# Nanobody variants against a Vogesella DUF2218 protein

The target was a DUF2218 domain-containing protein from Vogesella: MIHYHALVATPHAGTYLFKLCKHFARKVPVEFDAQRGQVCFPYGNCVLESDAAGLRLRSSGESLAQVQQVMAVLDSHLALITRQAPLQIVWQPD

The starting nanobody, numbered sequentially along its chain, was: EVQLVESGGGVVQPGGSLRLSCAASGFTLRFYAMYWYRQAAGIERELIASILASGTRLYVDSVKGRFTISRDNSENTMYLQMNSLRAEDTGLYYCARLDVDDPGGDINDINGADYWGQGTLVTVSS

Computed backbone of the complex, before any changes:
């Protein structure tokens, strides 16, 4: 299992967590509350956590190709919901 | 209308370099994960490089250290710099865009991309 993580520094982490999880729940299995979400893609998983430092993302997959796709989907959806105030996302391997 | 147009392919000797371009229109490139695939004769397309909306760059092992993906958001264009080319790099190179409307599609099976360019041919011959 390959893991990547990112911290997205924002005062709006809870709002973004809710928007992402609610959106993905229309298409894939998602469990979430105000502070944590888990999105189950056919190719991997993403755990989202909101705290005072921002929105924490943890992406995982069985191969590099799979975890790359999880990251790509999270990146693009977050970029689209924040297009007027772009956020900086830096993915790092575990 | 979404359109992707590749260019920059050609014939090069082993050890040589080429720079491919993927000009995008009809959408803003910086919001999408963008991909380079290649297809050698008689085999399926393979994903070789990705640049994510965050700017994260990812590569398969066979090209890591030799190829560099990049983009210029002001020109709405993605690039692939290919160095130290080998005969096995010969093939048709495609750019593709992440399908954000179907997060269940698998980009390793090409179903995770919704738009493709026409391809640009790279031939590495001695």
């Amino acid at each position: 299992m390959i893991h990547y993580h990112a911290l997205v520094a924002t005062p709006h982490a809870g709002t973004y967590l809710f928007k992402l999880c609610k959106h993905f729940a229309r298409k894939v299995p998602v469990e979430f509350d105000a502070q944590r979400g888990q999105v189950c893609f056919p190719y991997g998983n993403c755990v989202l956590e909101s705290d005072a430092a921002g929105l924490r993302l943890r992406s995982s997959g069985e191969s590099l190709a799979q975890v790359q796709q999880v990251m790509a989907v999270l990146d693009s959806h977050l970029a689209l919901i924040t297009r007027q105030a772009p956020l900086q996302i830096v993915w790092q391997p575990d | 209308e979404v359109q992707l147009v590749e260019s920059g392919g050609g014939v090069v000797q082993p050890g040589g370099s080429l720079r491919l371009s993927c000009a995008a229109s009809g959408f803003t490139l910086r919001f999408y994960a963008m991909y380079w695939y290649r297809q050698a004769a008689g085999i399926e397309r393979e994903l070789i490089a990705s640049i994510l909306a965050s700017g994260t760059r990812l590569y398969v092992d066979s090209v890591k250290g030799r190829f560099t993906i990049s983009r210029d958001n002001s020109e709405n264009t993605m690039y692939l710099q290919m160095n130290s080319l080998r005969a096995e790099d010969t093939g048709l190179y495609y750019c593709a865009r992440l399908d954000v409307d179907d997060p269940g599609g698998d980009i390793n099976d090409i179903n995770g991309a919704d738009y493709w360019g026409q391809g640009t041919l790279v031939t590495v011959s001695s």

All structures and binding outcomes here were computed, with no experimental measurements behind them.

## A to K at position 53 and L to H at position 58

When A to K at position 53 and L to H at position 58 were introduced, predicted binding declined sharply. In the starting CDR2, A53 lay against target D75 and L58 against target Q68. The mutant could not be placed reliably, leaving the responsible replacement unknown, and neither was kept.

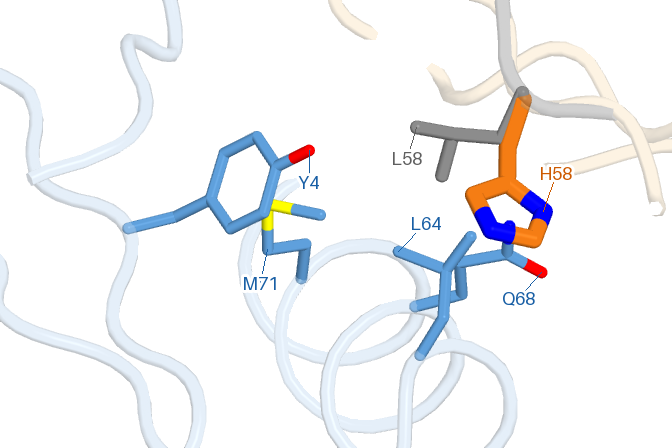
L to H at position 58 near target Y4, L64, Q68 and M71, with the old side chain gray, the new one orange and target residues blue. The close-ups each come from a single predicted structure, whose polar contacts are dashed; some don't hold up in repeat predictions, and the text doesn't count them.

## L to F at position 58

In terms of predicted binding, L to F at position 58 was an improvement. Leucine had packed only against target Q68, whereas phenylalanine also reached L64 and M71. The broader ring probably covered more of this helix's nonpolar surface. This mutant became the parent sequence.

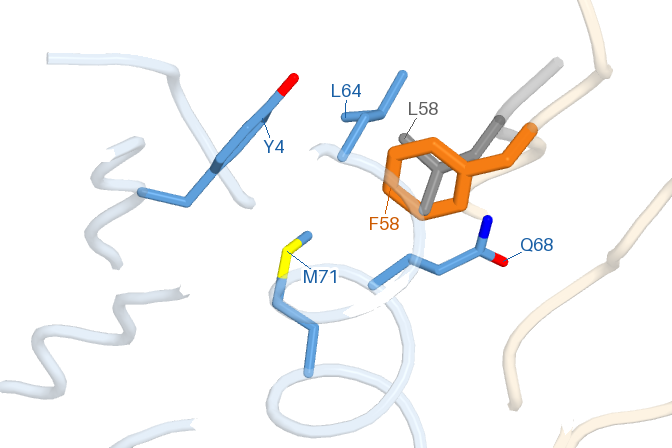
L to F at position 58, with target Y4, L64, Q68 and M71.

## I to L at position 107

As for I to L at position 107, modelled binding was essentially unaffected. In CDR3, I107 had rested against target Q68 and Q69 and made a backbone hydrogen bond to Q69. Leucine only grazed Q69, suggesting that those interactions were dispensable. The parent sequence kept I107.

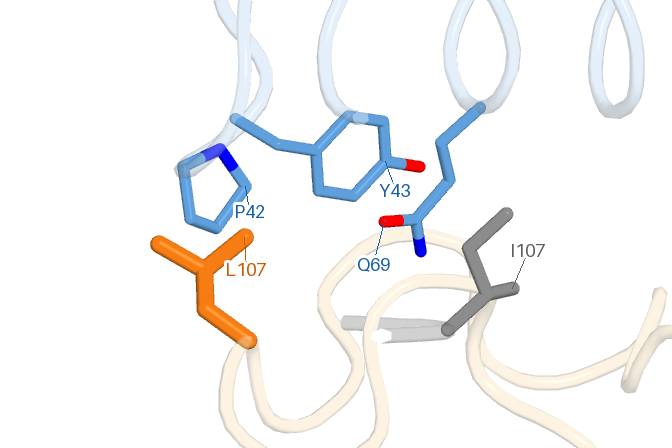
I to L at position 107, with target P42, Y43 and Q69.

## L to F at position 52 and D to S at position 106

With L to F at position 52 and D to S at position 106 in place, the binder was predicted to match the parent sequence. In CDR2, F52 retained leucine's contacts with target M71, A72 and D75 and added Q68, while CDR3 position 106 stayed peripheral. However, binder S50 lost its hydrogen bond to target Q68, and binder S54 and F58 lost their packing on target I89 and L64, respectively. Gains and losses may have cancelled, and the pair was set aside.

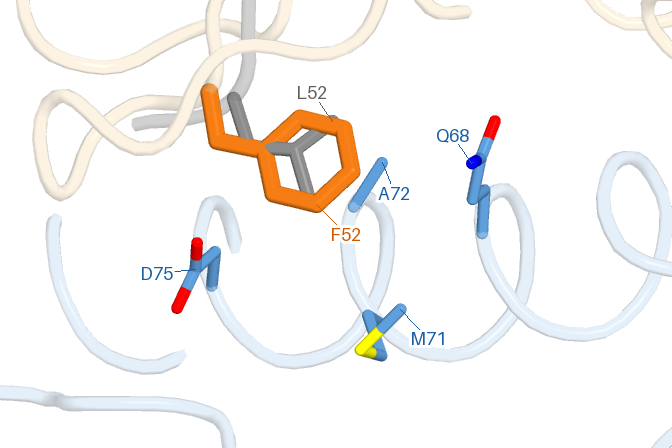
L to F at position 52, with target Q68, M71, A72 and D75.

## L to Q at position 52 and D to L at position 106

When L to Q at position 52 and D to L at position 106 entered the parent sequence, computed binding fell steeply. Q52 still touched target M71 and A72 and hydrogen-bonded to the Q68 backbone, but no longer packed against D75. Nearby, binder S50 lost its bond to target Q68, and binder S54 lost both its backbone bond to target D75 and its contact with I89.

New packing by L106 on target P42 and Y43, and by binder F31 on target P86, did not compensate. A polar amide at 52 may have unsettled CDR2, although its effect was not isolated. Both replacements were dropped.

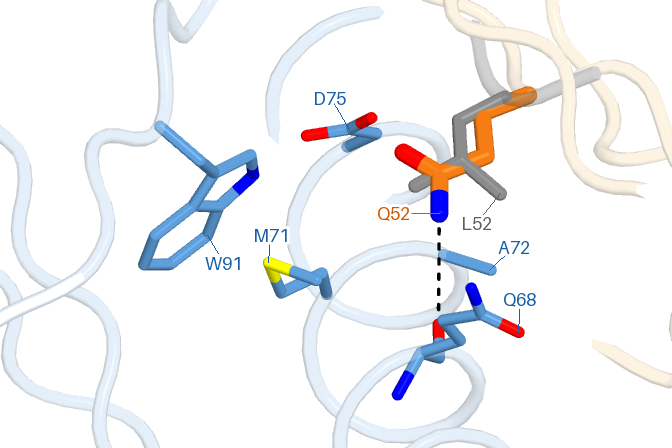
L to Q at position 52, with target Q68, M71, A72 and D75.

## A to H at position 33

For predicted binding, A to H at position 33 was a large step backward. In CDR1, A33 had sat against target A72, with its backbone hydrogen-bonded to target S76. No dependable model of the mutant complex emerged, but an imidazole ring was probably too bulky for a spot so close to the helix. Alanine stayed.

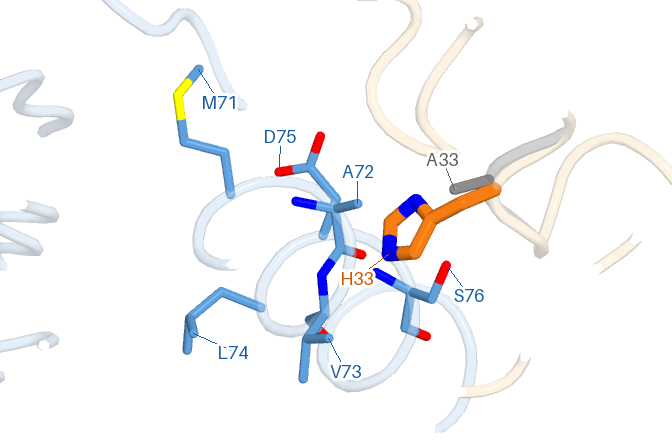
A to H at position 33, beside target residues M71 through S76.

## I to T at position 107

In the case of I to T at position 107, computed binding hardly changed. The smaller, polar threonine gave up isoleucine's contacts with target Q68 and Q69, and binder G105 lost its backbone hydrogen bond to Q69 too. As with leucine, this suggested that the position contributed little. The replacement was not carried forward.

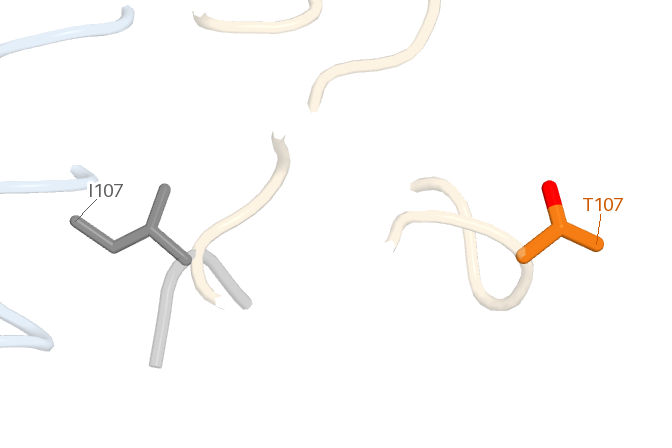
I to T at position 107, with no target residue near enough to show.

## R to K at position 30 and A to D at position 53

With R to K at position 30 and A to D at position 53, the binder was predicted to fall far short of the parent sequence. R30 had only brushed target R83 and P86, whereas A53 directly contacted target D75. Repulsion between the aspartates was plausible, but the earlier mutant with lysine at 53 also fared badly, so limited room would better fit both results. Neither mutant gave a trustworthy pose or isolated position 53. The pair was discarded.

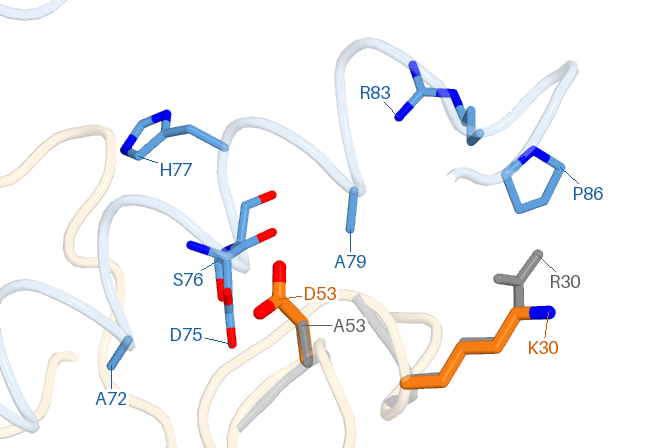
A to D at position 53 and R to K at position 30, with target residues including D75, S76, R83 and P86.

## G to D at position 104 and N to Y at position 108

When G to D at position 104 and N to Y at position 108 were introduced into CDR3, predicted binding declined. G104 had skimmed target P42 and Y43, and N108 target A65. Now D104 packed against P42, while Y108 packed against A65 and hydrogen-bonded to target Q68. These closer contacts did not explain the decline, though losing glycine's backbone freedom might have mattered. Neither replacement was retained.

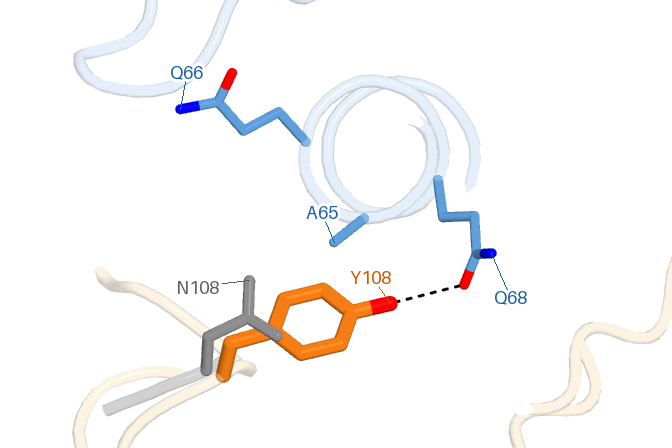
N to Y at position 108, with target A65, Q66 and Q68.

## D to R at position 102 and D to S at position 106

In terms of modelled binding, D to R at position 102 with D to S at position 106 improved on the parent sequence. Position 102 had no persistent target contact before or after, and serine lost the glancing contact of D106 with target Q69. Direct contacts therefore offered no explanation. Removing two negative charges and adding a positive one may have altered longer-range electrostatics or the shape of CDR3. Both replacements joined the parent sequence.

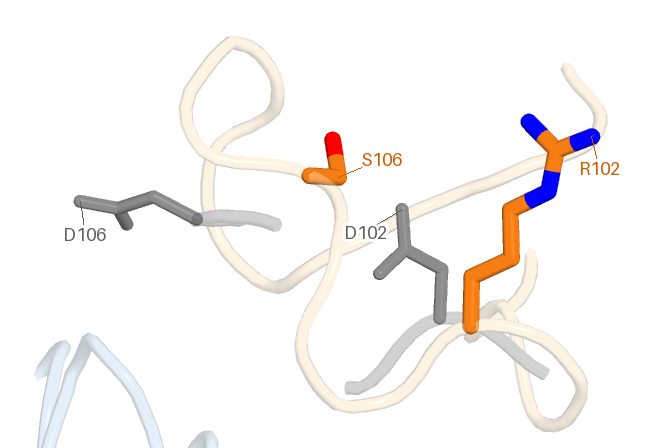
D to R at position 102 and D to S at position 106, with no target residue near enough to show.

## L to R at position 52 and G to M at position 104

As for L to R at position 52 with G to M at position 104, predicted binding suffered badly. L52 had covered target M71 and A72, while G104 lightly touched target P42. The mutant had no reliable bound arrangement. A charge on that nonpolar patch, loss of the loop glycine, or both could have been responsible, and the parent sequence stood.

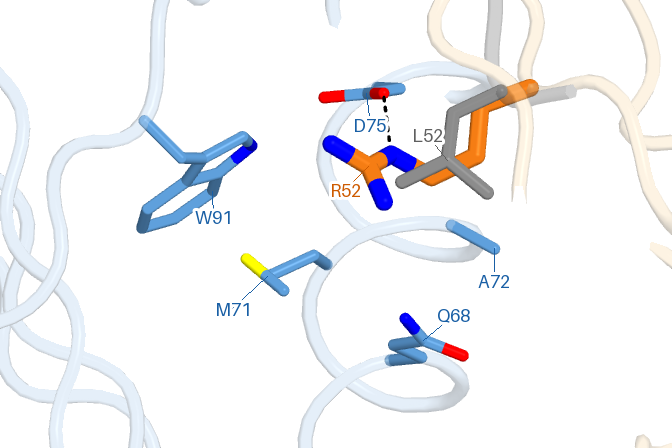
L to R at position 52, with target Q68, M71, A72, D75 and W91.

## L to I at position 52 and F to Y at position 58

With L to I at position 52 and F to Y at position 58 in place, the binder was expected to underperform the parent sequence. I52 kept target M71 and A72 and added Q68 and D75. Y58 held target L64 and Q68 but exchanged Y4 and M71 for A65. Elsewhere, binder F31, Y32 and T56 gained contacts, while S54 lost target I89. The hydroxyl may have displaced the ring, or isoleucine's branching may have shifted CDR2. Neither was kept.

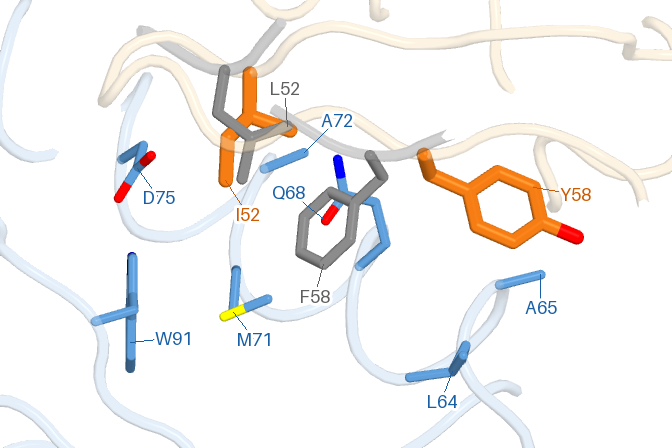
L to I at position 52 and F to Y at position 58, with target residues including L64, A65, Q68 and M71.

## F to W at position 58 and L to T at position 98

When F to W at position 58 and L to T at position 98 were introduced, computed binding dropped heavily. F58 had nestled among target Y4, L64, Q68 and M71, and L98 in CDR3 had lain against target A72 and V73. Tryptophan may have been too large, or threonine too short and polar, but no convincing complex was available to inspect. Both were rejected.

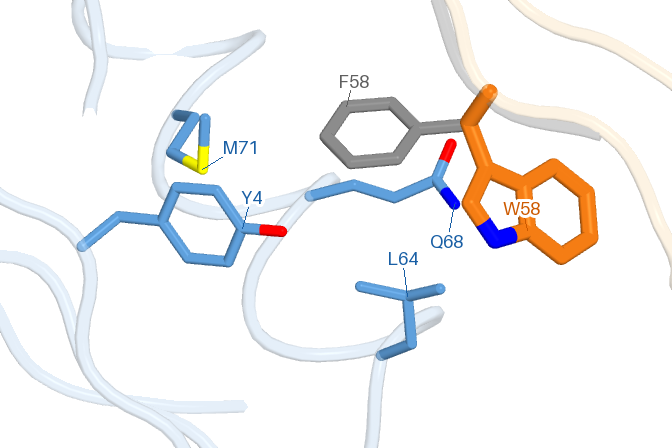
F to W at position 58, with target Y4, L64, Q68 and M71.

## P to I at position 103

For predicted binding, P to I at position 103 was neither a gain nor a loss. Isoleucine preserved this CDR3 proline's packing on target K27, F41 and V73 and its backbone hydrogen bond to Y43, and also reached F24. The largely hydrophobic site seemed to accept either residue. The parent sequence was unchanged.

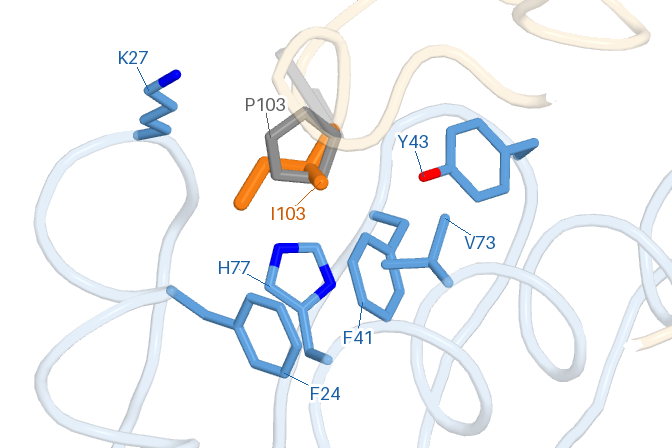
P to I at position 103, with target F24, K27, F41, Y43 and V73.

## P to I at position 103 and D to L at position 114

In the case of P to I at position 103 combined with D to L at position 114, predicted binding improved. I103 again kept proline's contacts, this time adding both F24 and V28 of the target. Position 114, late in CDR3, made no lasting target contact with either side chain.

Because I103 alone had been neutral, the comparison pointed to L114, acting either independently or together with I103. Its effect was presumably indirect, through loop shape or removal of another negative charge. Both replacements were carried forward.

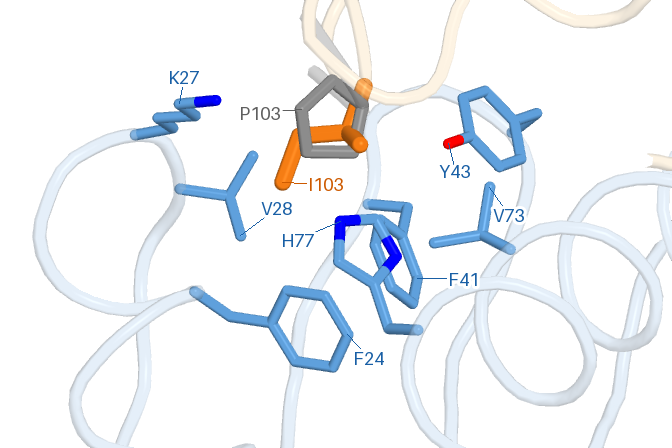
P to I at position 103, with target F24, K27, V28, F41, Y43 and V73.

## D to Y at position 101

With D to Y at position 101, the binder appeared in the predictions to match the parent sequence. This CDR3 residue kept its backbone hydrogen bond to target K27, and the ring added packing on target H23 and H77. Binder V100 gained contact with target S76, but binder A33 lost its backbone bond to that serine. The changes may have offset each other, and D101 remained.

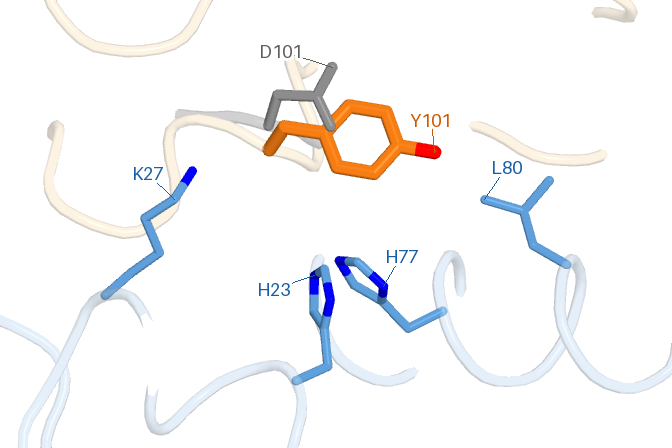
D to Y at position 101, with target H23, K27, H77 and L80.

## L to I at position 52 and F to I at position 58

When L to I at position 52 and F to I at position 58 were introduced, modelled binding declined greatly. I52 added target D75 to M71 and A72, but I58 retained only target Q68, losing Y4, L64 and M71. Binder A33 also came away from target A72. The other I52 mutant, with tyrosine at 58, had lost less, which suggested that the ring mattered, although the parent sequences differed. This pair was dropped.

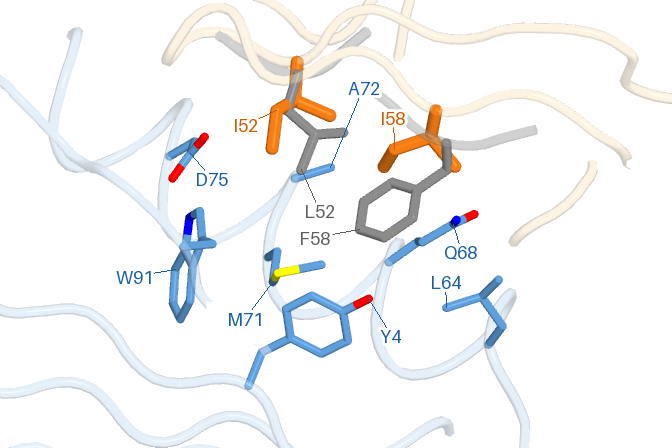
L to I at position 52 and F to I at position 58, with target residues including Y4, L64, Q68, M71 and A72.

## The best design and what the target favored

The best design was: EVQLVESGGGVVQPGGSLRLSCAASGFTLRFYAMYWYRQAAGIERELIASILASGTRFYVDSVKGRFTISRDNSENTMYLQMNSLRAEDTGLYYCARLDVDRIGGSINDINGALYWGQGTLVTVSS

It carried L to F at position 58, D to R at position 102, P to I at position 103, D to S at position 106 and D to L at position 114. Its predicted binding was far better than that of the start, and its interface was modelled with confidence.

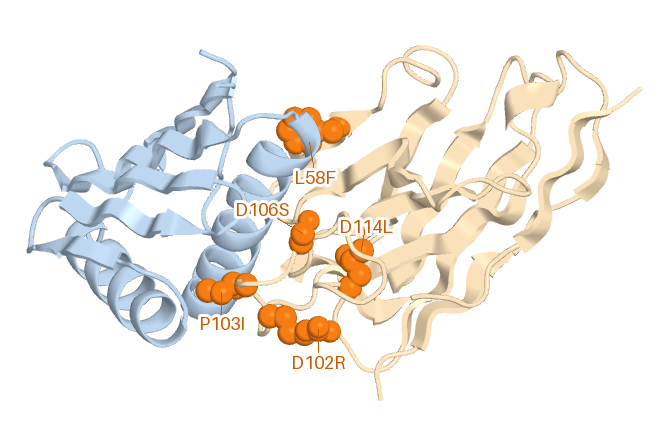
The final complex, with the target pale blue, the binder pale orange and side chains differing from the start as orange spheres.

The predictions favored a close, mostly nonpolar fit along the target's helical surface from L64 to L80. Phenylalanine was the best residue tried at binder position 58, and leucine or phenylalanine suited 52, over target M71 and A72. Alanine was preferred at 33 and probably 53. Binder F31, L98 and V100 supplied further packing, while S50 and S54 hydrogen-bonded to target Q68 and D75, though none of these was varied alone.

In CDR3, the models favored isoleucine or proline at 103, against target K27, F41 and V73, and a less acidic loop across 102, 106 and 114. Positions 101 and 107 tolerated the replacements tried. The predictions argued against bulk at 33 and, less certainly because the replacements came in pairs, against large or charged residues at 53, polar or charged residues at 52, and giving up F58 or G104.